Target, signal recognition particle 19 kDa protein from Halobacterium salinarum: MVENVIWPAYFDAALSRRDGRRVPMELAVEEPSIDEIATAVQQVGYDAVVERDVAYPRRHWDAAGRVLVKDADDAKNTLVQAVAAYVGALRD

Starting binder, a 114-residue nanobody: QVQLVESGGGLVQAEGSLRLSCLVSGDISTAYLLGWYRQAPGKQREFVARILRGDSTNYADSVRGRFTISKDNSKKTLYLQMGSLQPEDTAVYYCRLLSGGLYWGQGTQVTVSS

Folding the sequences together gives this model.
Amino acid sequence: MVENVIWPAYFDAALSRRDGRRVPMELAVEEPSIDEIATAVQQVGYDAVVERDVAYPRRHWDAAGRVLVKDADDAKNTLVQAVAAYVGALRD
Amino acid sequence: QVQLVESGGGLVQAEGSLRLSCLVSGDISTAYLLGWYRQAPGKQREFVARILRGDSTNYADSVRGRFTISKDNSKKTLYLQMGSLQPEDTAVYYCRLLSGGLYWGQGTQVTVSS
């Protein structure tokens, strides 16, 4: 069973790629939340498990949580881009 | 503004087949997601199948092996081939596009009688 971990840092417009952002700035958002990310993951057809109060390793002081994506078959970059686009669309 | 128009729904007997189409008024070749969702009476809208950019597909467990999602970029059309239909598949089926925005179609009724 393959699980992908998706961190809010992946989508964060305030972070550089070195600090953990994985999408281009045009897909990034301010202050991404794990609830938005989990909603987007569900809308692309995966079960999502939210783990709150877990810190991204590169930001160990900030326990923003993470989302576990169950049984993901998609390439991680493809999934992350779709999630980013969905989060952006939900915000107007 | 992008419009999505579903067609191909109707009444079919159990074990039958239907092919749904979703005509999109704009380009679909760069969409982040094209998908089918359905809503049975008294239930929440649920995921059926989708295609991501890069053409990877996924299906709900309840339809895996019976339904096939596909698209034709030149015709700006998303398809859902539904086989081995059961009464539990009865629902309004909606197509969805995620591109520069998030769009739904109006839905097409699929009714499967036993």

The site comprises a helical stretch of the target (Thr78 to Ala89), together with Leu27, Asp74 and the segment from Gln43 to Tyr46. The nanobody meets it with all three CDR loops and framework residues Tyr37 and Phe47. Numbering is sequential along each chain and follows no antibody scheme. All structures and outcomes here are computer predictions, and none has been measured. Each mutant is built on and compared with the reference, the best binder so far.

Mutant 1 carries N58Q and R96T. Binder Asn58 (CDR2) grazes target Gly45 and Tyr46, and Arg96 (CDR3) hydrogen-bonds to target Gln43 and Tyr86. Predicted binding is weaker. The nanobody adopts another pose, with Gln58 against target Ala89 and Asp92 and Thr96 lacking a steady partner. The long arginine may have anchored the original orientation.

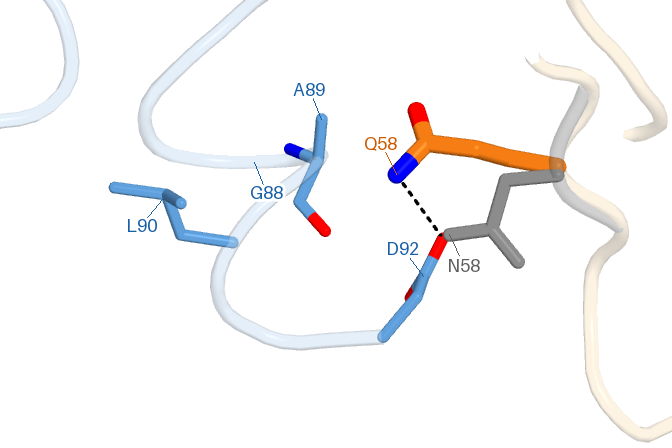
N58Q (old side chain gray, new orange) near target Gly88, Ala89, Leu90 and Asp92 (blue), with the old binder laid onto the new pose. These views use one predicted model apiece and draw its polar contacts as dashes; the discussion ignores those that don't recur across predictions.

Mutant 2 combines Y32D, L33I, R53K and S56T. In CDR1, Tyr32 rests on target Leu27 and Ala85, and Leu33 on Val44; in CDR2, Arg53 skims target Thr78 and Ser56 hydrogen-bonds to Asp74. It is expected to be a much weaker binder. No reliable pose emerges, possibly because aspartate puts a charge against a nonpolar patch.

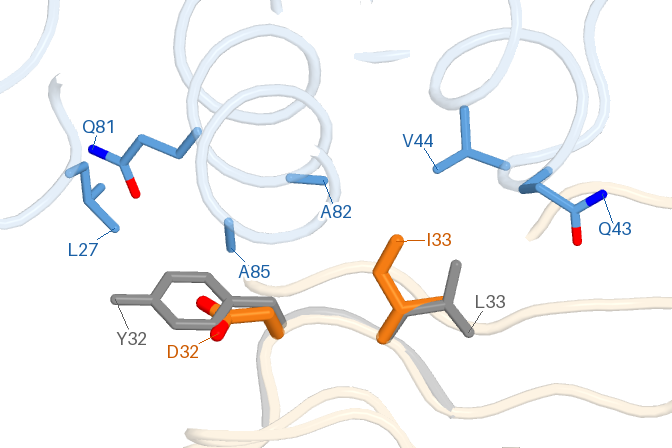
Y32D and L33I, overlaid on the reference pose, near target Leu27, Val44 and Ala85.

Mutant 3 introduces R53H, N58D, L98V and L102V. The first two sites touch the target lightly, while in CDR3 Leu98 lies against target Ala85 and Tyr86, and Leu102 against Tyr86 and Ala89. The set is predicted to be strongly deleterious. The pose is uncertain; valines may be too short to cover the helix.

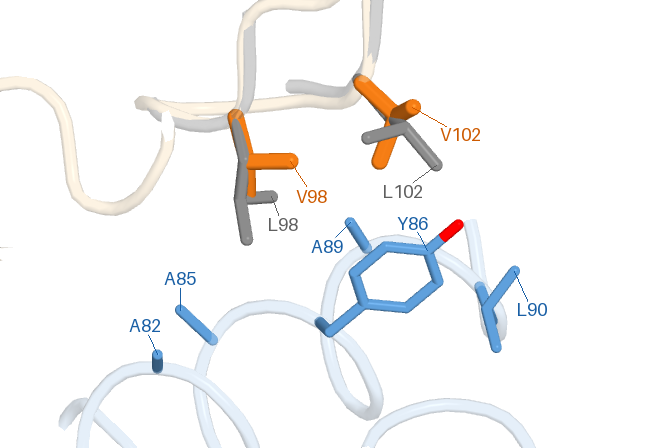
L98V and L102V, overlaid on the reference pose, near target Ala85, Tyr86 and Ala89.

Mutant 4 pairs G100S with L102F. Binder Gly100 (CDR3) has no steady contact, and Leu102 covers target Tyr86 and Ala89. It is predicted to bind worse. Phe102 keeps the same partners and Ser100 brushes target Asp92. Binder Arg96 gains packing against Tyr86, but Arg50 loses its hydrogen bond to target Tyr46, which may contribute.

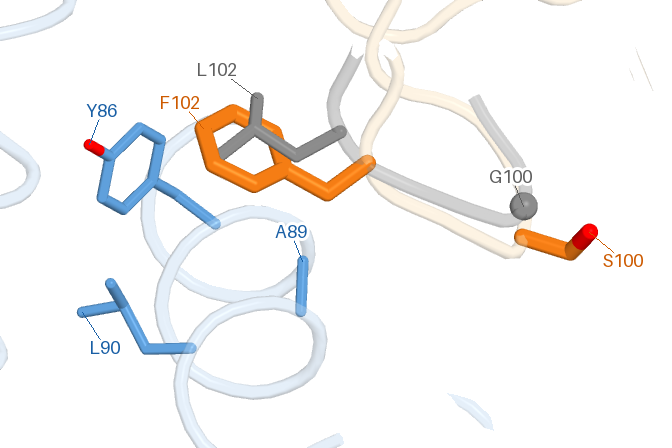
L102F and G100S with target Tyr86, Ala89 and Leu90.

In mutant 5, G100S and G101S replace two CDR3 glycines, neither in steady contact with the target. The pair is predicted to be neutral. Ser100 finds no partner and Ser101 only grazes target Ala89 and Asp92, so the hydroxyls appear to add little here.

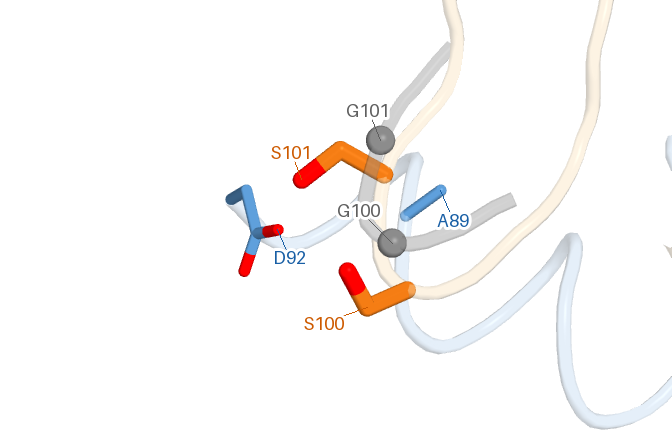
G101S and G100S with target Ala89 and Asp92.

Mutant 6 makes L33E, at the leucine resting on target Val44, along with G100S at the uncontacted glycine. The combination is computed to be unfavorable. The complex cannot be placed with confidence. Trading a hydrophobic contact for a charge may be costly unless the carboxylate finds a partner.

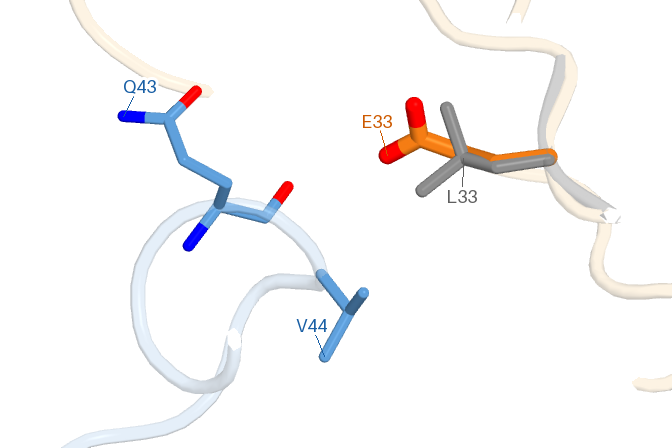
L33E, overlaid on the reference pose, near target Gln43 and Val44.

Mutant 7 carries S29F, R53L, N58K and L102F. Binder Ser29 (CDR1) has no steady partner, Arg53 and Asn58 make glancing contacts, and Leu102 meets target Tyr86 and Ala89. Predicted binding is essentially unchanged. Lys58 settles against target Gly45 and Tyr46, and Phe102 also reaches Leu90, while Phe29 and Leu53 touch little or nothing. Binder Arg50 again loses its bond to Tyr46, perhaps offsetting the added packing.

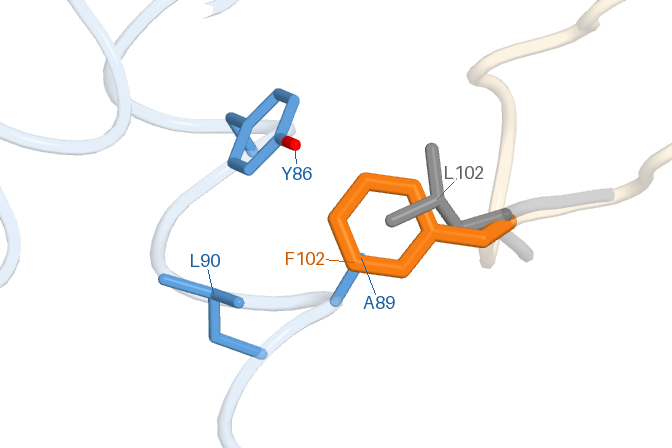
L102F with target Tyr86, Ala89 and Leu90.

Mutant 8 combines L52V, R96E, L98V and L102V. Binder Leu52 (CDR2) sits on target Thr78 and Ala82, and the three CDR3 residues all contact target Tyr86. A weaker binder is expected. Its placement is unreliable, plausibly because three nonpolar side chains shrink while the arginine's hydrogen-bond donors disappear.

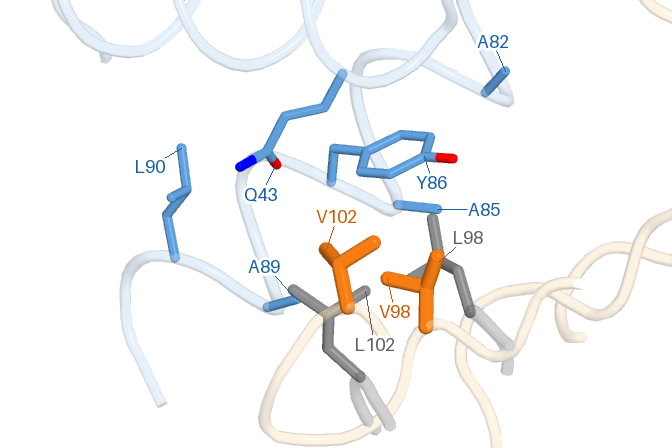
L98V and L102V with target Ala85, Tyr86 and Ala89.

Mutant 9 brings together L33E, N58K, G101S and L102F. Binder Leu33 touches target Val44, Asn58 grazes Gly45 and Tyr46, Gly101 has no steady partner, and Leu102 meets Tyr86 and Ala89. Predicted binding is stronger, and this mutant becomes the reference. Glu33 hydrogen-bonds to and lies against target Tyr86, Ser101 bonds to Asp92, Lys58 rests on Gly45 and Tyr46, and Phe102 extends to Leu90. Binder Tyr32 gains target Gln81, while the bonds from binder Tyr37 to Gln43 and Arg50 to Tyr46 lapse, as does the Phe47 contact with Gly45. Each edit appeared earlier in a mutant with no predicted gain, suggesting that they cooperate to shift the grip toward the Tyr86 helix.

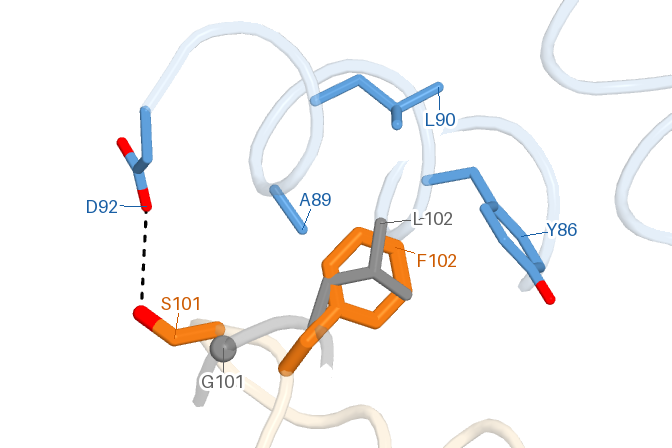
L102F and G101S with target Tyr86, Ala89, Leu90 and Asp92.

Mutant 10 carries E33A, L52F, R53H and L98M. Binder Glu33 bonds to target Tyr86, Leu52 lies by Thr78, Arg53 skims Gln81, and Leu98 covers Ala85 and Tyr86. It is predicted to bind far worse. No dependable pose is found; alanine cannot keep the hydrogen bond, and phenylalanine may crowd the helix.

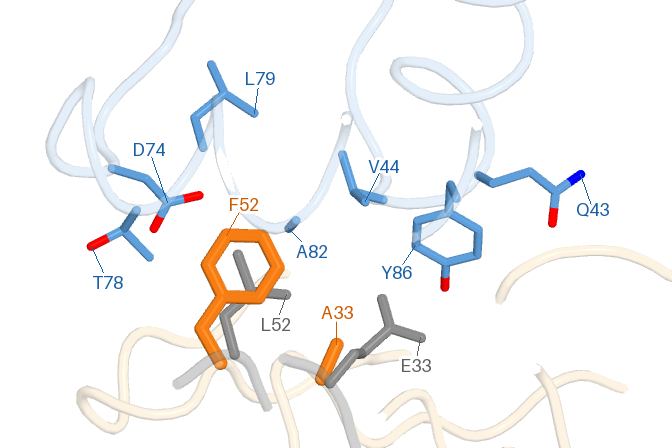
L52F and E33A with target Val44, Thr78, Ala82 and Tyr86.

Mutant 11 pairs Y32P with G100S. Binder Tyr32 rests on target Leu27, Gln81 and Ala85, and Gly100 now brushes Ala89 and Asp92. The pair is predicted to be beneficial and is carried into the reference. Pro32 keeps the tyrosine's partners, and Ser100 forms a backbone-to-backbone hydrogen bond with target Ala89. Both edits restrict the backbone and may hold the loops in a fitting shape. G100S accompanied no gain earlier, so any contribution probably depends on its neighbors.

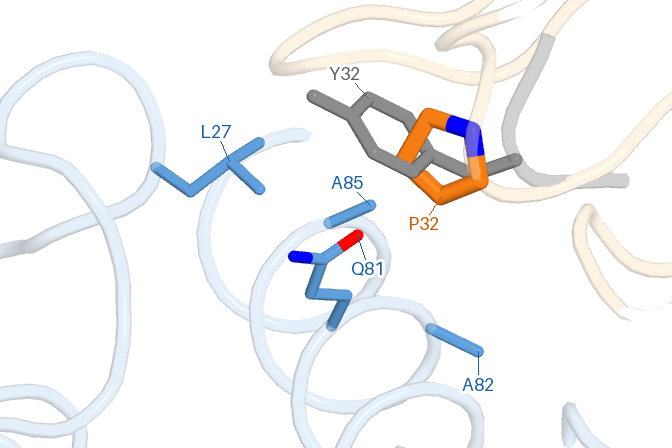
Y32P with target Leu27, Gln81, Ala82 and Ala85.

Mutant 12 makes E33N and G54N. Binder Glu33 bonds to target Tyr86, and Gly54 (CDR2) lies just within reach of target Thr78. Predicted binding is much weaker. The pose is poorly defined. Asparagine may be too short to reach the tyrosine hydroxyl, or position 54 may lack room for a side chain.

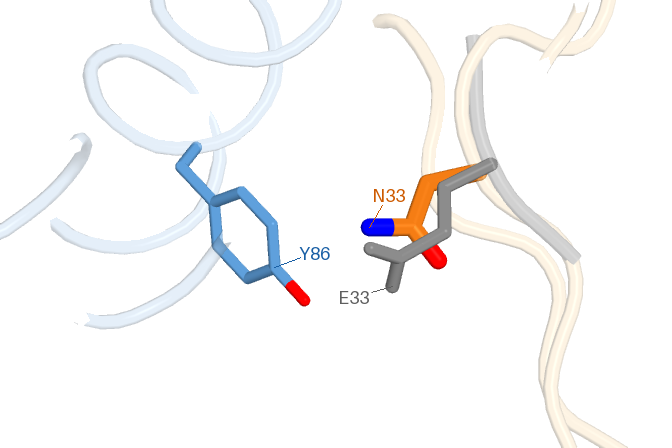
E33N, overlaid on the reference pose, near target Tyr86.

Mutant 13 combines G54S, R96N, L98E and S101G. Binder Gly54 skims target Thr78, Arg96 and Leu98 engage Tyr86, and Ser101 bonds to Asp92. The set is computed to be highly unfavorable. No pose can be trusted; likely costs include the loss of polar anchors and a charge on the nonpolar helix face.

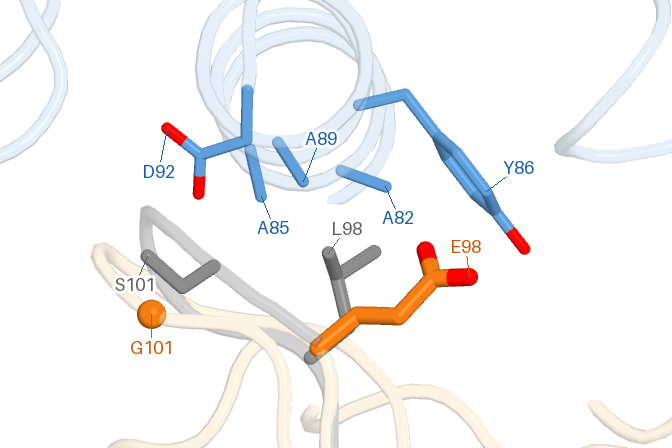
L98E and S101G, overlaid on the reference pose, near target Ala85, Tyr86 and Asp92.

Mutant 14 carries P32Y, E33L, S100R and F102L. Binder Pro32 meets target Leu27, Gln81 and Ala85, Glu33 bonds to Tyr86, Ser100 bonds to Ala89, and Phe102 spans Tyr86, Ala89 and Leu90. It is predicted to bind worse. Tyr32 keeps the proline's partners, Leu33 returns to target Val44, Arg100 only grazes Asp92, and Leu102 retains just Tyr86. The framework contacts return, as does a salt bridge from binder Arg50 to target Asp74, but binder Arg53 and Ser101 lose their bonds to Gln81 and Asp92. The grip on the helix seems to matter more.

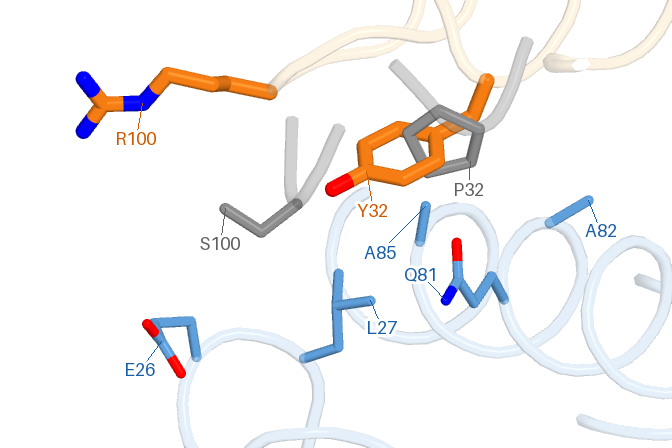
P32Y and S100R with target Glu26, Leu27, Gln81 and Ala85.

Mutant 15 pairs P32L and S100T, altering the proline on target Leu27, Gln81 and Ala85 and the serine bonded to Ala89. A far weaker binder is expected. Leu32 loses Ala85, and Thr100 gives up the backbone bond, instead brushing target Glu26 and Leu27. These bulkier, branched residues may distort the loops.

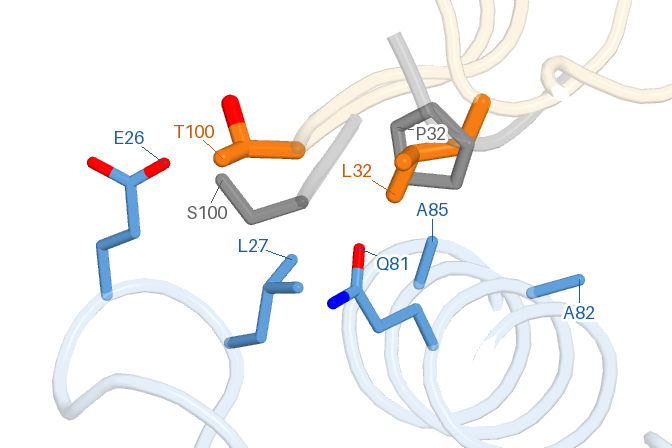
P32L and S100T with target Glu26, Leu27, Gln81 and Ala85.

Mutant 16 introduces P32T and R96D, at the same proline and at the arginine bonded to target Tyr86. The edits are predicted to be severely deleterious. The binding mode is unresolved. Aspartate is short and could repel binder Glu33, which shares that tyrosine, while threonine lacks proline's rigidity.

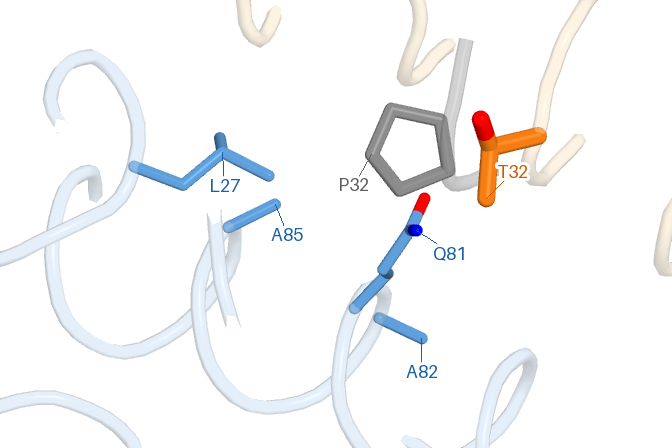
P32T with target Leu27, Gln81, Ala82 and Ala85.

Mutant 17 alters CDR3 with L98G, S99M, S100F and F102M. Leu98 and Phe102 flank target Tyr86, Ser99 grazes Leu27 and Ala85, and Ser100 bonds to Ala89. Predicted binding is far weaker. No convincing pose results, perhaps because glycine leaves a gap over the helix while larger residues crowd the turn.

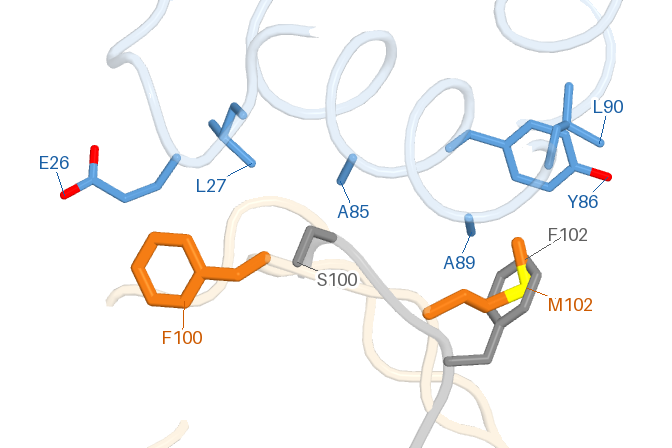
S100F and F102M with target Leu27, Tyr86, Ala89 and Leu90.

Mutant 18 carries S56R, L98D, S101R and F102S. Binder Ser56 and Ser101 bond to target Asp74 and Asp92, respectively, and Leu98 and Phe102 cover the helix around Tyr86. It is predicted to bind much worse. The pose is in doubt. Arginines could in principle pair with the aspartates, but the hydrophobic cover is gone.

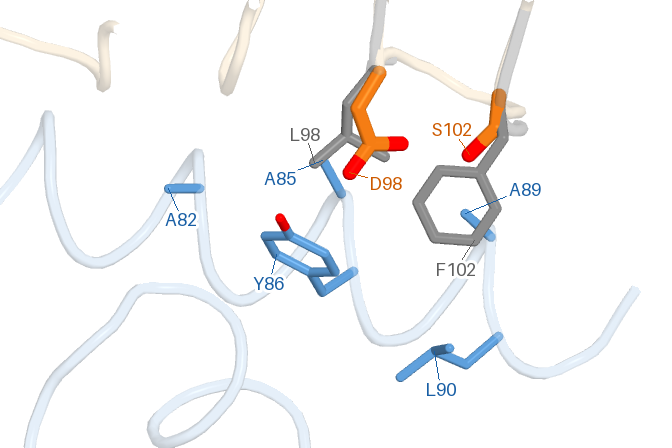
L98D and F102S, overlaid on the reference pose, near target Ala85, Tyr86, Ala89 and Leu90.

Mutant 19 makes S100G and F102L, at the serine bonded to target Ala89 and the phenylalanine spanning Tyr86, Ala89 and Leu90. The pair is computed to be strongly unfavorable. Gly100 merely grazes Ala89 and Leu102 touches only Tyr86. Binder Pro32 also loses target Leu27 and Arg53 its bond to Gln81, despite added contacts at Asp74 and Tyr86. Together, Ser100 and Phe102 appear to seat the whole interface.

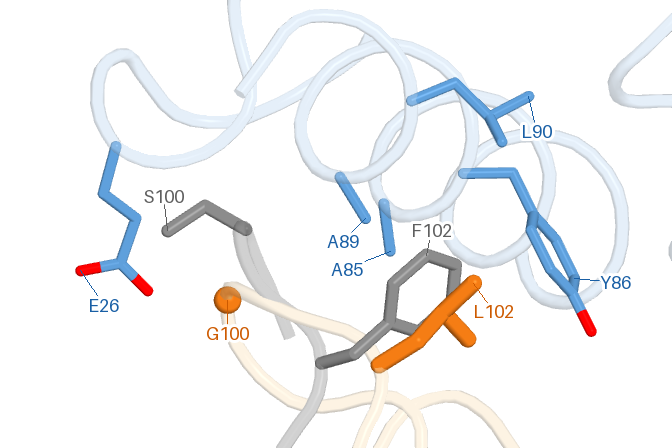
F102L and S100G with target Ala85, Tyr86, Ala89 and Leu90.

The best design is mutant 11, which carries Y32P, L33E, N58K, G100S, G101S and L102F. It has a confidently modeled interface and is expected to be a much stronger binder than the starting nanobody.

Final binder: QVQLVESGGGLVQAEGSLRLSCLVSGDISTAPELGWYRQAPGKQREFVARILRGDSTKYADSVRGRFTISKDNSKKTLYLQMGSLQPEDTAVYYCRLLSSSFYWGQGTQVTVSS

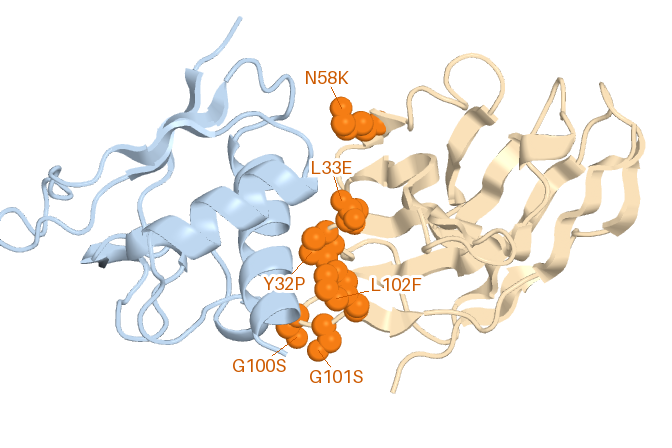
The final complex, with the target pale blue, the binder pale orange and side chains that differ from the start as orange spheres.

For this target, the predictions favor nonpolar cover over Ala85, Tyr86, Ala89 and Leu90, supplied by binder Leu98 and an aromatic Phe102. They also favor long polar side chains, binder Glu33 and Arg96, that reach target Tyr86. Small serines suit binder positions 100 and 101, bonding to the target's Ala89 backbone and to Asp92, and a compact, rigid Pro32 fits against target Leu27, Gln81 and Ala85. CDR2 holds the other side: Arg50, Arg53 and Ser56 hydrogen-bond to the target's Val44 backbone, Gln81 and Asp74, respectively, while Leu52 and Lys58 rest on target Thr78 and Gly45.

The predictions disfavor replacing binder Arg96, shrinking or charging Leu98, and, once this arrangement is in place, shortening Glu33, enlarging Ser100 or giving up the ring of Phe102. No edit is tested alone, so these preferences describe residues working in combination.